Fitting a minibinder to an aromatic and acidic surface on a LysM protein

The site in question poses a mixed chemical problem. It presents several tryptophans, whose broad rings need covering, along with acidic side chains and loop backbone that need polar partners if they are to give up water. The target is a LysM peptidoglycan-binding domain-containing protein from Eubacteriales, and the binder has 89 residues. Every structure and binding outcome here comes from computation, not from experiment.

Target sequence: MRIIAKEFNNPSNRLEFSWLPTEIKDNGGNVMFASYNLLDRGEFVRPSGNDLRKISWDGRFPGEARKEEPYLVSDWEAPEDCDDLLRQWASKRKKVKLTIENTNINKFTCYINNYSSTYTGGFGDIEYSIEWIAYKSLSVNVTKRSKTVKKQTKRAKKDYKTHIVKSGDTLWGIAAKYLGKGTRWKEIYKLNKSTIEKAAKAQGFKSSHNGHWIWPKTTLKLPKK

Starting binder: LGDIELPHGRSVLRIRFRGRNRVRVYLNGRRIEEEEEVRISENITIRLREDGRIELTNKRRKPTLAIHREMVETVEEAAEIIRAFLANA

Co-folded model of the target and the binder:
């Protein structure tokens, strides 16, 4: 059995629970009923939706002294790092995909509803209690018809907005600020490859290492948002 | 993800990737706090940014390296990039 939690929008941000809990509680998902009283008809009941599924357990993150223990089902990770990740997910209300192998819990989209932990004993263990609560998407049918943007002719020259590199700038930082996503940094590199590499060589570097570092006063063309 | 240990001069830089925006940085065993700028050699400073970027700045030659988990596929790739930057210090 493996228990794996992955951040919904960033699956590489993940935790595998190396020390399995002895018990996993699985509650909720039941139909809720609303009661109504009508004059001269008495009480009646109608379905009003479902309560949210909750998965919870108590567990332990093994301290470094236990990292080679045979009961660990995955690679050891420091208890402090595991604890910090769960605290970050809880505090920032991150969506998570939870998988518990050999159960019906597979890629279960949820939030951390409650998390607490205590440092314990002489082995550096962290004892914790966790409760996951189902994510339920809200679908709203909103008609937005406001695009009256007029386009210029397609034969026009490409006019890029530009950015002059400042001290401390990086392609990732520029992409995050002007394009909304740091992951778009390669778009800036590809658009400006010649200029970036020329600046690196002028400074005595062999290359910019594919745009991983850039120099102040370099003028960069920016792709559209 | 894994740990990177990078000797540089008399210092040892350790980097532990924990996820997209989660990284811990240690200089000679001391954890560097978020937004703390720390000098690791005469011309090189390191800073851990809140969004999980590790920034290395060469104060003399002026470039800044930013490493984010999503810029690399492996820990070894991140280590290679940092070593290349430090070798040009």
């Amino acid at each position: 059995m493996r228990i794996i939690a992955k951040e919904f929008n960033n699956p590489s941000n993940r935790l595998e629970f190396s020390w399995l809990p002895t018990e996993i509680k699985d509650n909720g998902g039941n139909v809720m009923f609303a009661s109504y009283n009508l004059l001269d008809r008495g009480e009646f009941v109608r379905p009003s939706g479902n309560d949210l599924r909750k998965i919870s357990w108590d567990g332990r993150f093994p301290g470094e002294a236990r990292k080679e223990e045979p009961y660990l089902v995955s690679d050891w990770e420091a208890p402090e790092d595991c604890d910090d990740l769960l605290r970050q997910w809880a505090s920032k209300r991150k969506k998570v995909k939870l998988t518990i192998e050999n159960t019906n819990i597979n890629k279960f989209t949820c939030y951390i509803n409650n998390y607490s932990s205590t440092y314990t004993g002489g082995f550096g263990d962290i004892e914790y209690s966790i409760e996951w609560i189902a994510y339920k998407s809200l679908s709203v049918n909103v008609t937005k018809r406001s695009k009256t943007v007029k386009k210029q002719t397609k034969r026009a020259k490409k006019d890029y907005k530009t950015h002059i590199v400042k001290s401390g700038d990086t392609l990732w930082g520029i992409a995050a600020k002007y394009l909304g996503k740091g992951t778009r940094w390669k778009e800036i590199y590809k658009l400006n490859k010649s200029t970036i590499e020329k600046a690196a060589k002028a400074q005595g570097f062999k290359s910019s290492h594919n745009g991983h570092w850039i120099w102040p006063k370099t003028t960069l063309k920016l792709p559209k948002k | 993800l894994g740990d990177i240990e990078l000797p540089h001069g008399r210092s040892v830089l350790r980097i532990r990737f924990r996820g997209r925006n989660r990284v811990r940085v240690y200089l000679n065993g001391r954890r560097i706090e978020e937004e703390e700028e720390v000098r690791i050699s005469e011309n090189i400073t390191i800073r851990l940014r809140e969004d999980g970027r590790i920034e290395l700045t060469n104060k003399r030659r002026k470039p800044t390296l930013a490493i984010h988990r999503e810029m690399v596929e492996t820990v070894e790739e991140a280590a290679e990039i940092i070593r290349a930057f430090l070798a040009n210090a």

In the starting model, binder residues 62 to 66 form a strand lying against the target's loops, with P63 touching F205, W213 and W215. Binder R53, H68, E70 and M71 gather around target W172, and the binder's helix brings I81, F85 and N88 to the aromatic surface. Elsewhere, binder arginines pair with target D81 and D84. Each design is made from, and compared with, the best so far, which I call the incumbent.

The first design carries G19L, P63R and F85H, and the predicted effect is negative. It cannot be placed reliably on the target, so we have only the old contacts to reason from. Loop residue G19 has no lasting contact, but P63 and F85 both lie against target W213. Putting a long cation and a smaller, more polar ring there plausibly spoils a nonpolar fit, though the mutations cannot be judged separately.

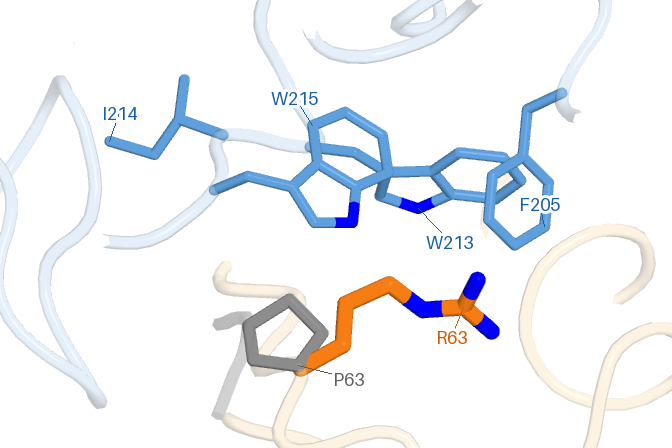
Binder mutation P63R beside target F205, W213, I214 and W215, with the old side chain gray, the new one orange and target residues blue. Only one of the repeated predictions is pictured each time, with dashes for its possible hydrogen bonds; some don't hold up in repeat predictions, and the text doesn't count them.

The combination of R16K, R53Y and F85P is also expected to hurt, and again no dependable pose emerges. Binder R16 makes no regular contact, while R53 rests on target W172. I would suspect F85P, since proline removes the ring that covers target W213 and lacks the amide hydrogen a helix needs, but the tyrosine could contribute too.

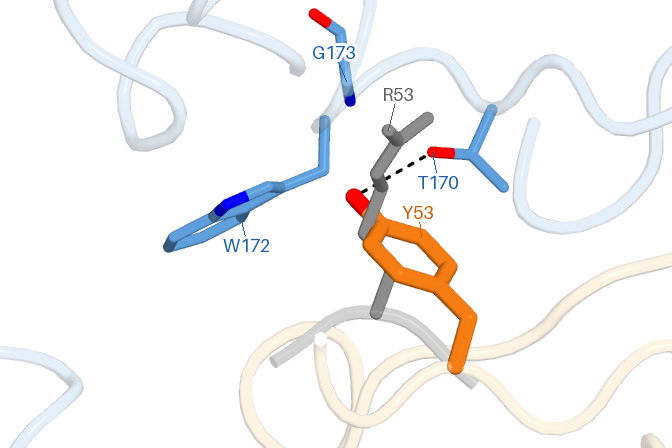
Binder mutation R53Y near target T170, W172 and G173.

With R20Q and H68V, predicted binding is reduced. Both are loop positions: R20 only grazes target S12, and H68 lies against W172. The model leaves the placement uncertain, but a short, branched valine may cover the indole less well than a flat histidine.

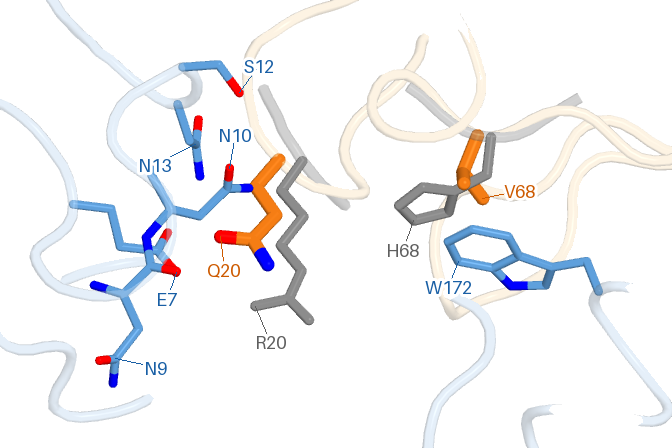
Binder mutations R20Q and H68V laid onto the earlier pose, with target E7, N9, N10, S12, N13 and W172.

R18F with R61M leaves predicted binding essentially unchanged, and the starting design stays the incumbent. In that design R18 forms a salt bridge with target D81, while R61 hydrogen-bonds to the Q203 backbone and leans on F205. Neither replacement keeps the charge, so these contacts don't explain the neutral result. With no trustworthy pose for the variant, I would not conclude that the arginines are dispensable.

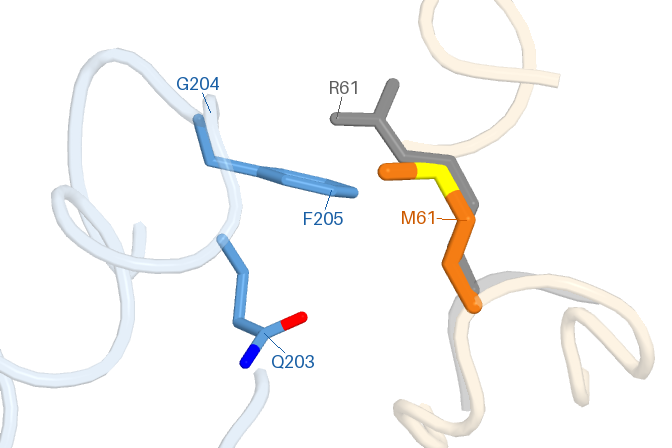
Binder mutation R61M laid onto the earlier pose, near target Q203, G204 and F205.

L1S together with E70A gives a predicted gain and becomes the incumbent. Neither leucine nor serine at position 1 holds a contact in these models. Loop residue E70 lay against target W172 and T183, and the alanine keeps only W172. The binder also shifts, and its D51 gains a hydrogen bond to W172. Removing a carboxylate that is costly to bury may let the binder settle around the indole, although the serine's share is unknown.

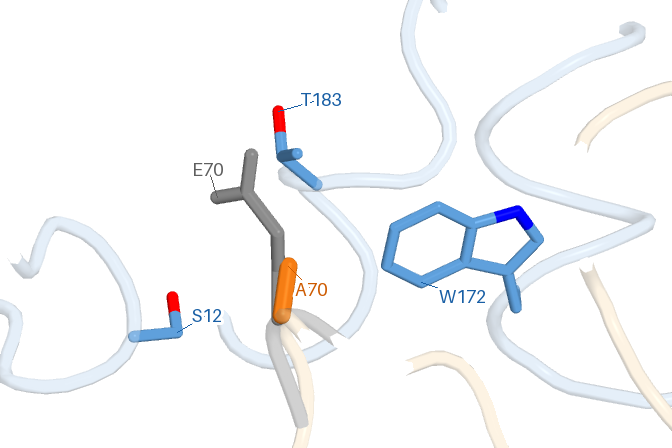
Binder mutation E70A with the old binder laid onto the new pose, near target S12, W172 and T183.

Adding R20A, N21D and R53M brings a large predicted loss, with no credible binding mode. In the new incumbent, binder R20 hydrogen-bonds to the backbone of target R14, which an alanine side chain cannot do. Its loop neighbor N21 has no stable partner, and R53 still lies on target W172. The lost bond, the more negative charge or the methionine could each be responsible.

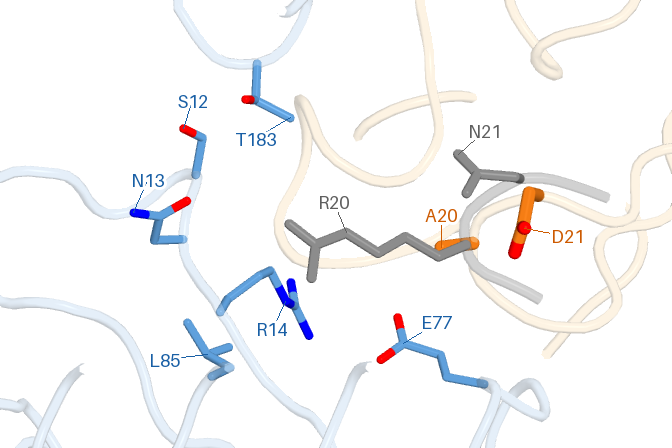
Binder mutations R20A and N21D laid onto the earlier pose, with target S12, N13, R14, E77, L85 and T183.

A related design, R20A, R53M and L56I, is predicted to bind more weakly than the incumbent, and its position is likewise unresolved. Strand residue L56 makes no consistent target contact. The drop is smaller than in the design containing N21D, which casts some suspicion on the aspartate, but the shared R20A and R53M remain entangled.

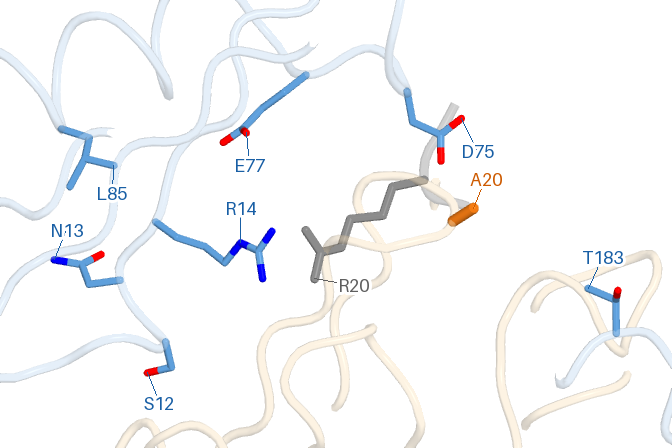
Binder mutation R20A, with target S12, N13, R14, D75, E77, L85 and T183.

For R24L, R53M and E55S, predicted binding is greatly improved, and all three are carried forward. These are strand positions. R24 had already lost its salt bridges in the incumbent's pose, and leucine finds no partner either. M53 packs against target T170 as well as W172, where arginine reached only the tryptophan. E55 brushed G168 and T170, and serine brushes just T170.

Nearby, binder T64 gains contact with target D169, a hydrogen bond to the G168 backbone and a backbone pairing with I214. In exchange, binder P63, L65 and I81 lose contact with target W213, H212 and H209, respectively. My reading is that smaller, uncharged side chains let the strand seat better, though no single mutation can take the credit. Methionine at 53 is evidently compatible with a predicted gain, which makes R20A the likelier culprit in the two preceding designs.

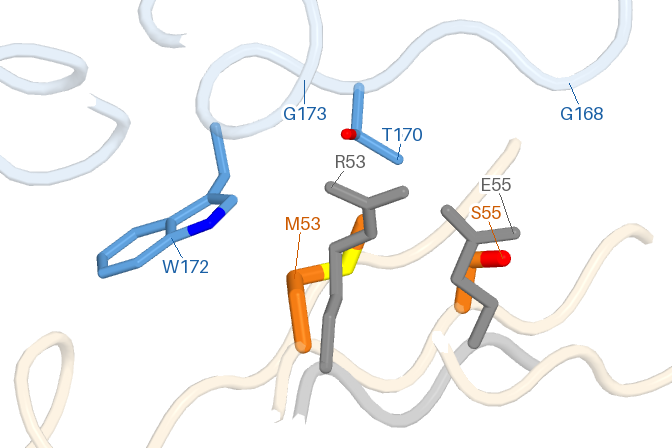
Binder mutations R53M and E55S near target G168, T170, W172 and G173.

P63Y with V72A is expected to hurt badly, and the model finds no convincing way to dock it. P63 now rests on target W215, while loop residue V72 only skims H212. Tyrosine might look attractive among aromatic rings, but it is much bulkier than proline and gives up its backbone constraint. That seems the likelier cause, without clearing V72A.

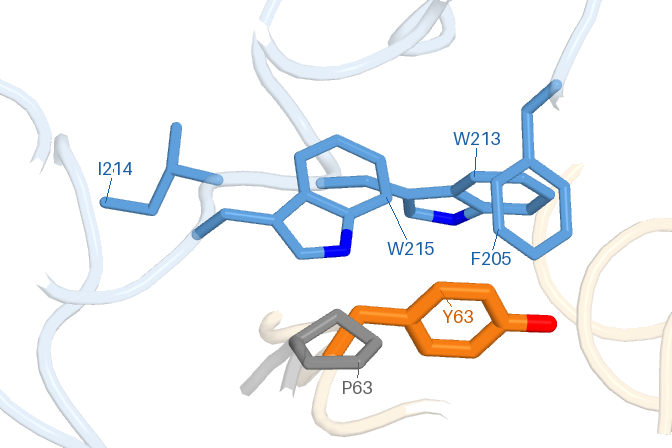
Binder mutation P63Y beside target F205, W213, I214 and W215.

The predicted effect of K62R and P63D is strongly negative. Here there is a pose to inspect, and it has shifted. Position 62 leaves target P216 for S167, and D63 packs against and hydrogen-bonds to both W213 and W215. Binder L65 regains H212, but R61 loses its hydrogen bonds to Q203 and W215, and T64 loses D169. The new bonds apparently do not pay for burying a carboxylate and moving the strand. Arginine, tyrosine and aspartate at 63 have each accompanied a predicted loss, consistent with a need for something compact and nonpolar.

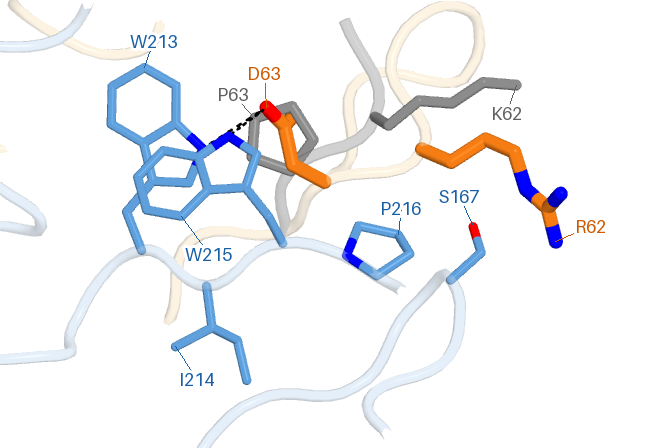
Binder mutations P63D and K62R with the old binder laid onto the new pose, near target S167, W213, I214, W215 and P216.

Restoring two starting residues, through S1L and M53R, produces a steep predicted loss and no reliable placement. In the current incumbent, S1 hydrogen-bonds to target D75 through both side chain and backbone, and M53 spans T170 and W172. Leucine lacks the hydroxyl, and arginine returns a charge to that packing site. The result supports keeping the pair without telling us which matters more.

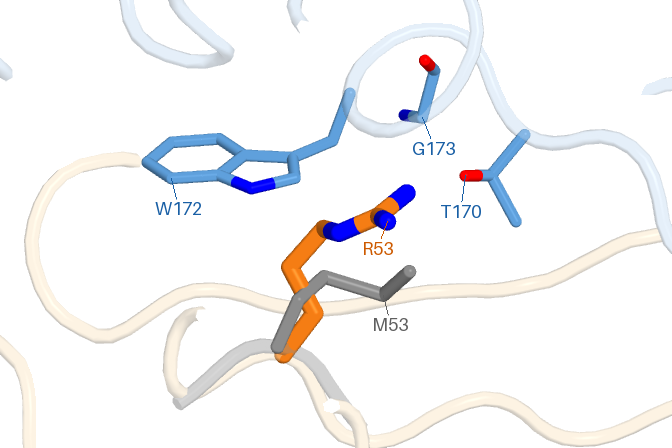
Binder mutation M53R laid onto the earlier pose, near target T170, W172 and G173.

The design with R14E, N21D and L56I is predicted to bind far more weakly, and its pose is indeterminate. Binder R14 and L56 are strand residues without persistent target contacts, but N21 now hydrogen-bonds to target D81. Aspartate would replace that donor with a like charge, and R14E makes the binder more negative still, so repulsion is a reasonable guess.

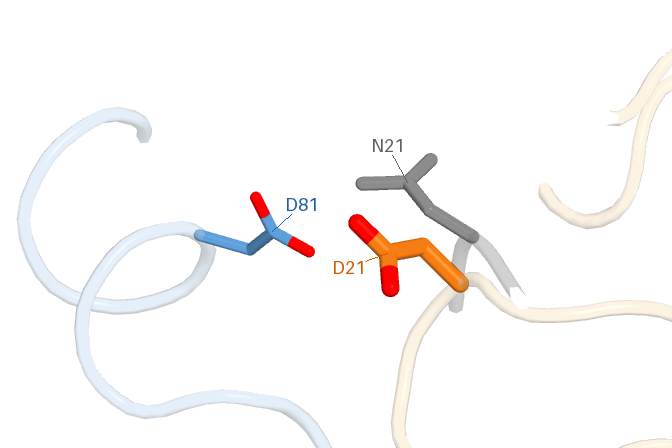
Binder mutation N21D laid onto the earlier pose, beside target D81.

K62G with T74S yields a predicted gain and takes over as the incumbent. K62 lay against target P216, whereas glycine only lightly touches I214, W215 and P216. Loop position 74 holds no contact before or after. Binder R22 gains a salt bridge to target E80, while R61 loses its backbone hydrogen bond to W215. Glycine may give the start of the strand room to adjust, which would fit the poor showing of the design with arginine there, but the local contacts alone don't account for the result.

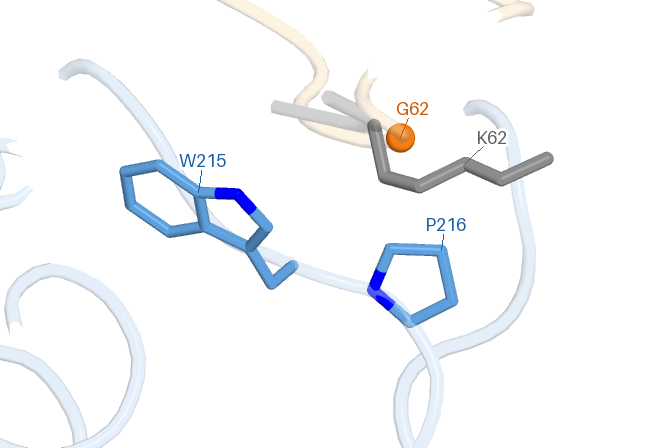
Binder mutation K62G near target W215 and P216.

With R49L, A66V and H68S, predicted binding is sharply reduced and no clear pose survives. Strand residue R49 only brushes target W172, G173 and A176. A66, however, fits against T170 while its backbone hydrogen-bonds to H212, so a branched valine could pry those backbones apart. Serine at 68, like valine earlier, removes a ring from W172. Either could explain the result.

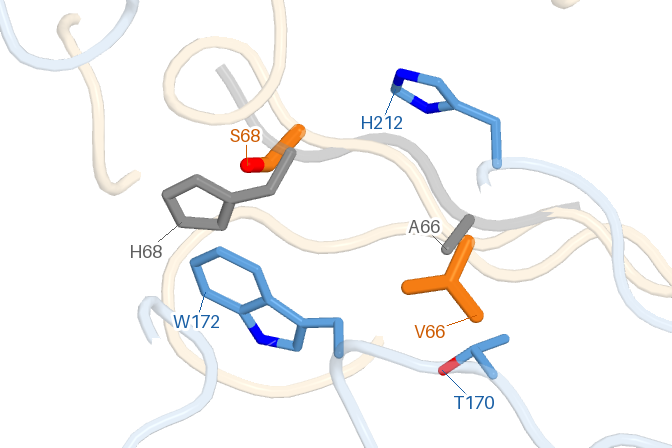
Binder mutations A66V and H68S laid onto the earlier pose, near target T170, W172 and H212.

R14E and N21D, this time without L56I, again give a large predicted loss and an uncertain placement, so the isoleucine is not needed for the damage. Neither binder position has a firm contact in this incumbent, so no broken bond explains it. Added negative charge near an acidic surface remains plausible, as does an effect on the binder's own fold.

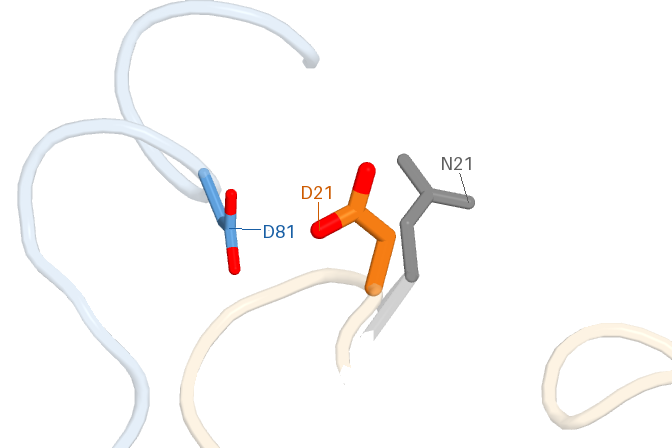
Binder mutation N21D laid onto the earlier pose, with target D81.

The best design overall is the one that introduced K62G and T74S, and it also carries L1S, R24L, R53M, E55S and E70A. It is predicted to bind much more tightly than the start, and its interface is modelled with confidence.

Final binder: SGDIELPHGRSVLRIRFRGRNRVLVYLNGRRIEEEEEVRISENITIRLREDGMISLTNKRRGPTLAIHRAMVESVEEAAEIIRAFLANA

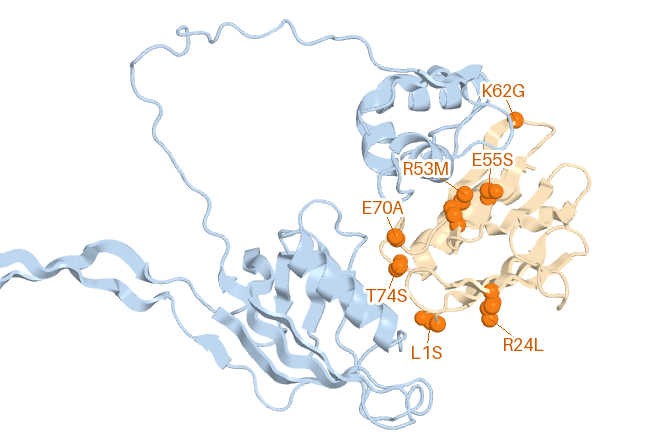
The whole final complex, with the target pale blue, the binder pale orange and side chains that differ from the start as orange spheres.

The predictions favor a binder that lays a strand closely along the target's loops, with T64 bonding to the backbones of target G168 and I214 and a small A66 pairing with H212. Compact P63 covers target W215, and the best design has glycine just before it. Target W172 is surrounded by the nonpolar M53, A70 and M71, the H68 ring and a hydrogen bond from D51. Binder L65, A84 and F85 cover target W213, I81 meets H212, and R61 and N88 meet F205. At the acidic patch, binder R18 and R22 pair with target E64 and E80, although R18 also sits near the like-charged K67.

Because the mutations came in groups, the warnings are provisional. The models argue against bulk or charge at binder position 63, branching at 66, losing the rings at 68 and 85, removing R20, and making 14 and 21 acidic. They lean toward short or uncharged side chains around the tryptophans, with positive charge kept where it can meet the target's carboxylates.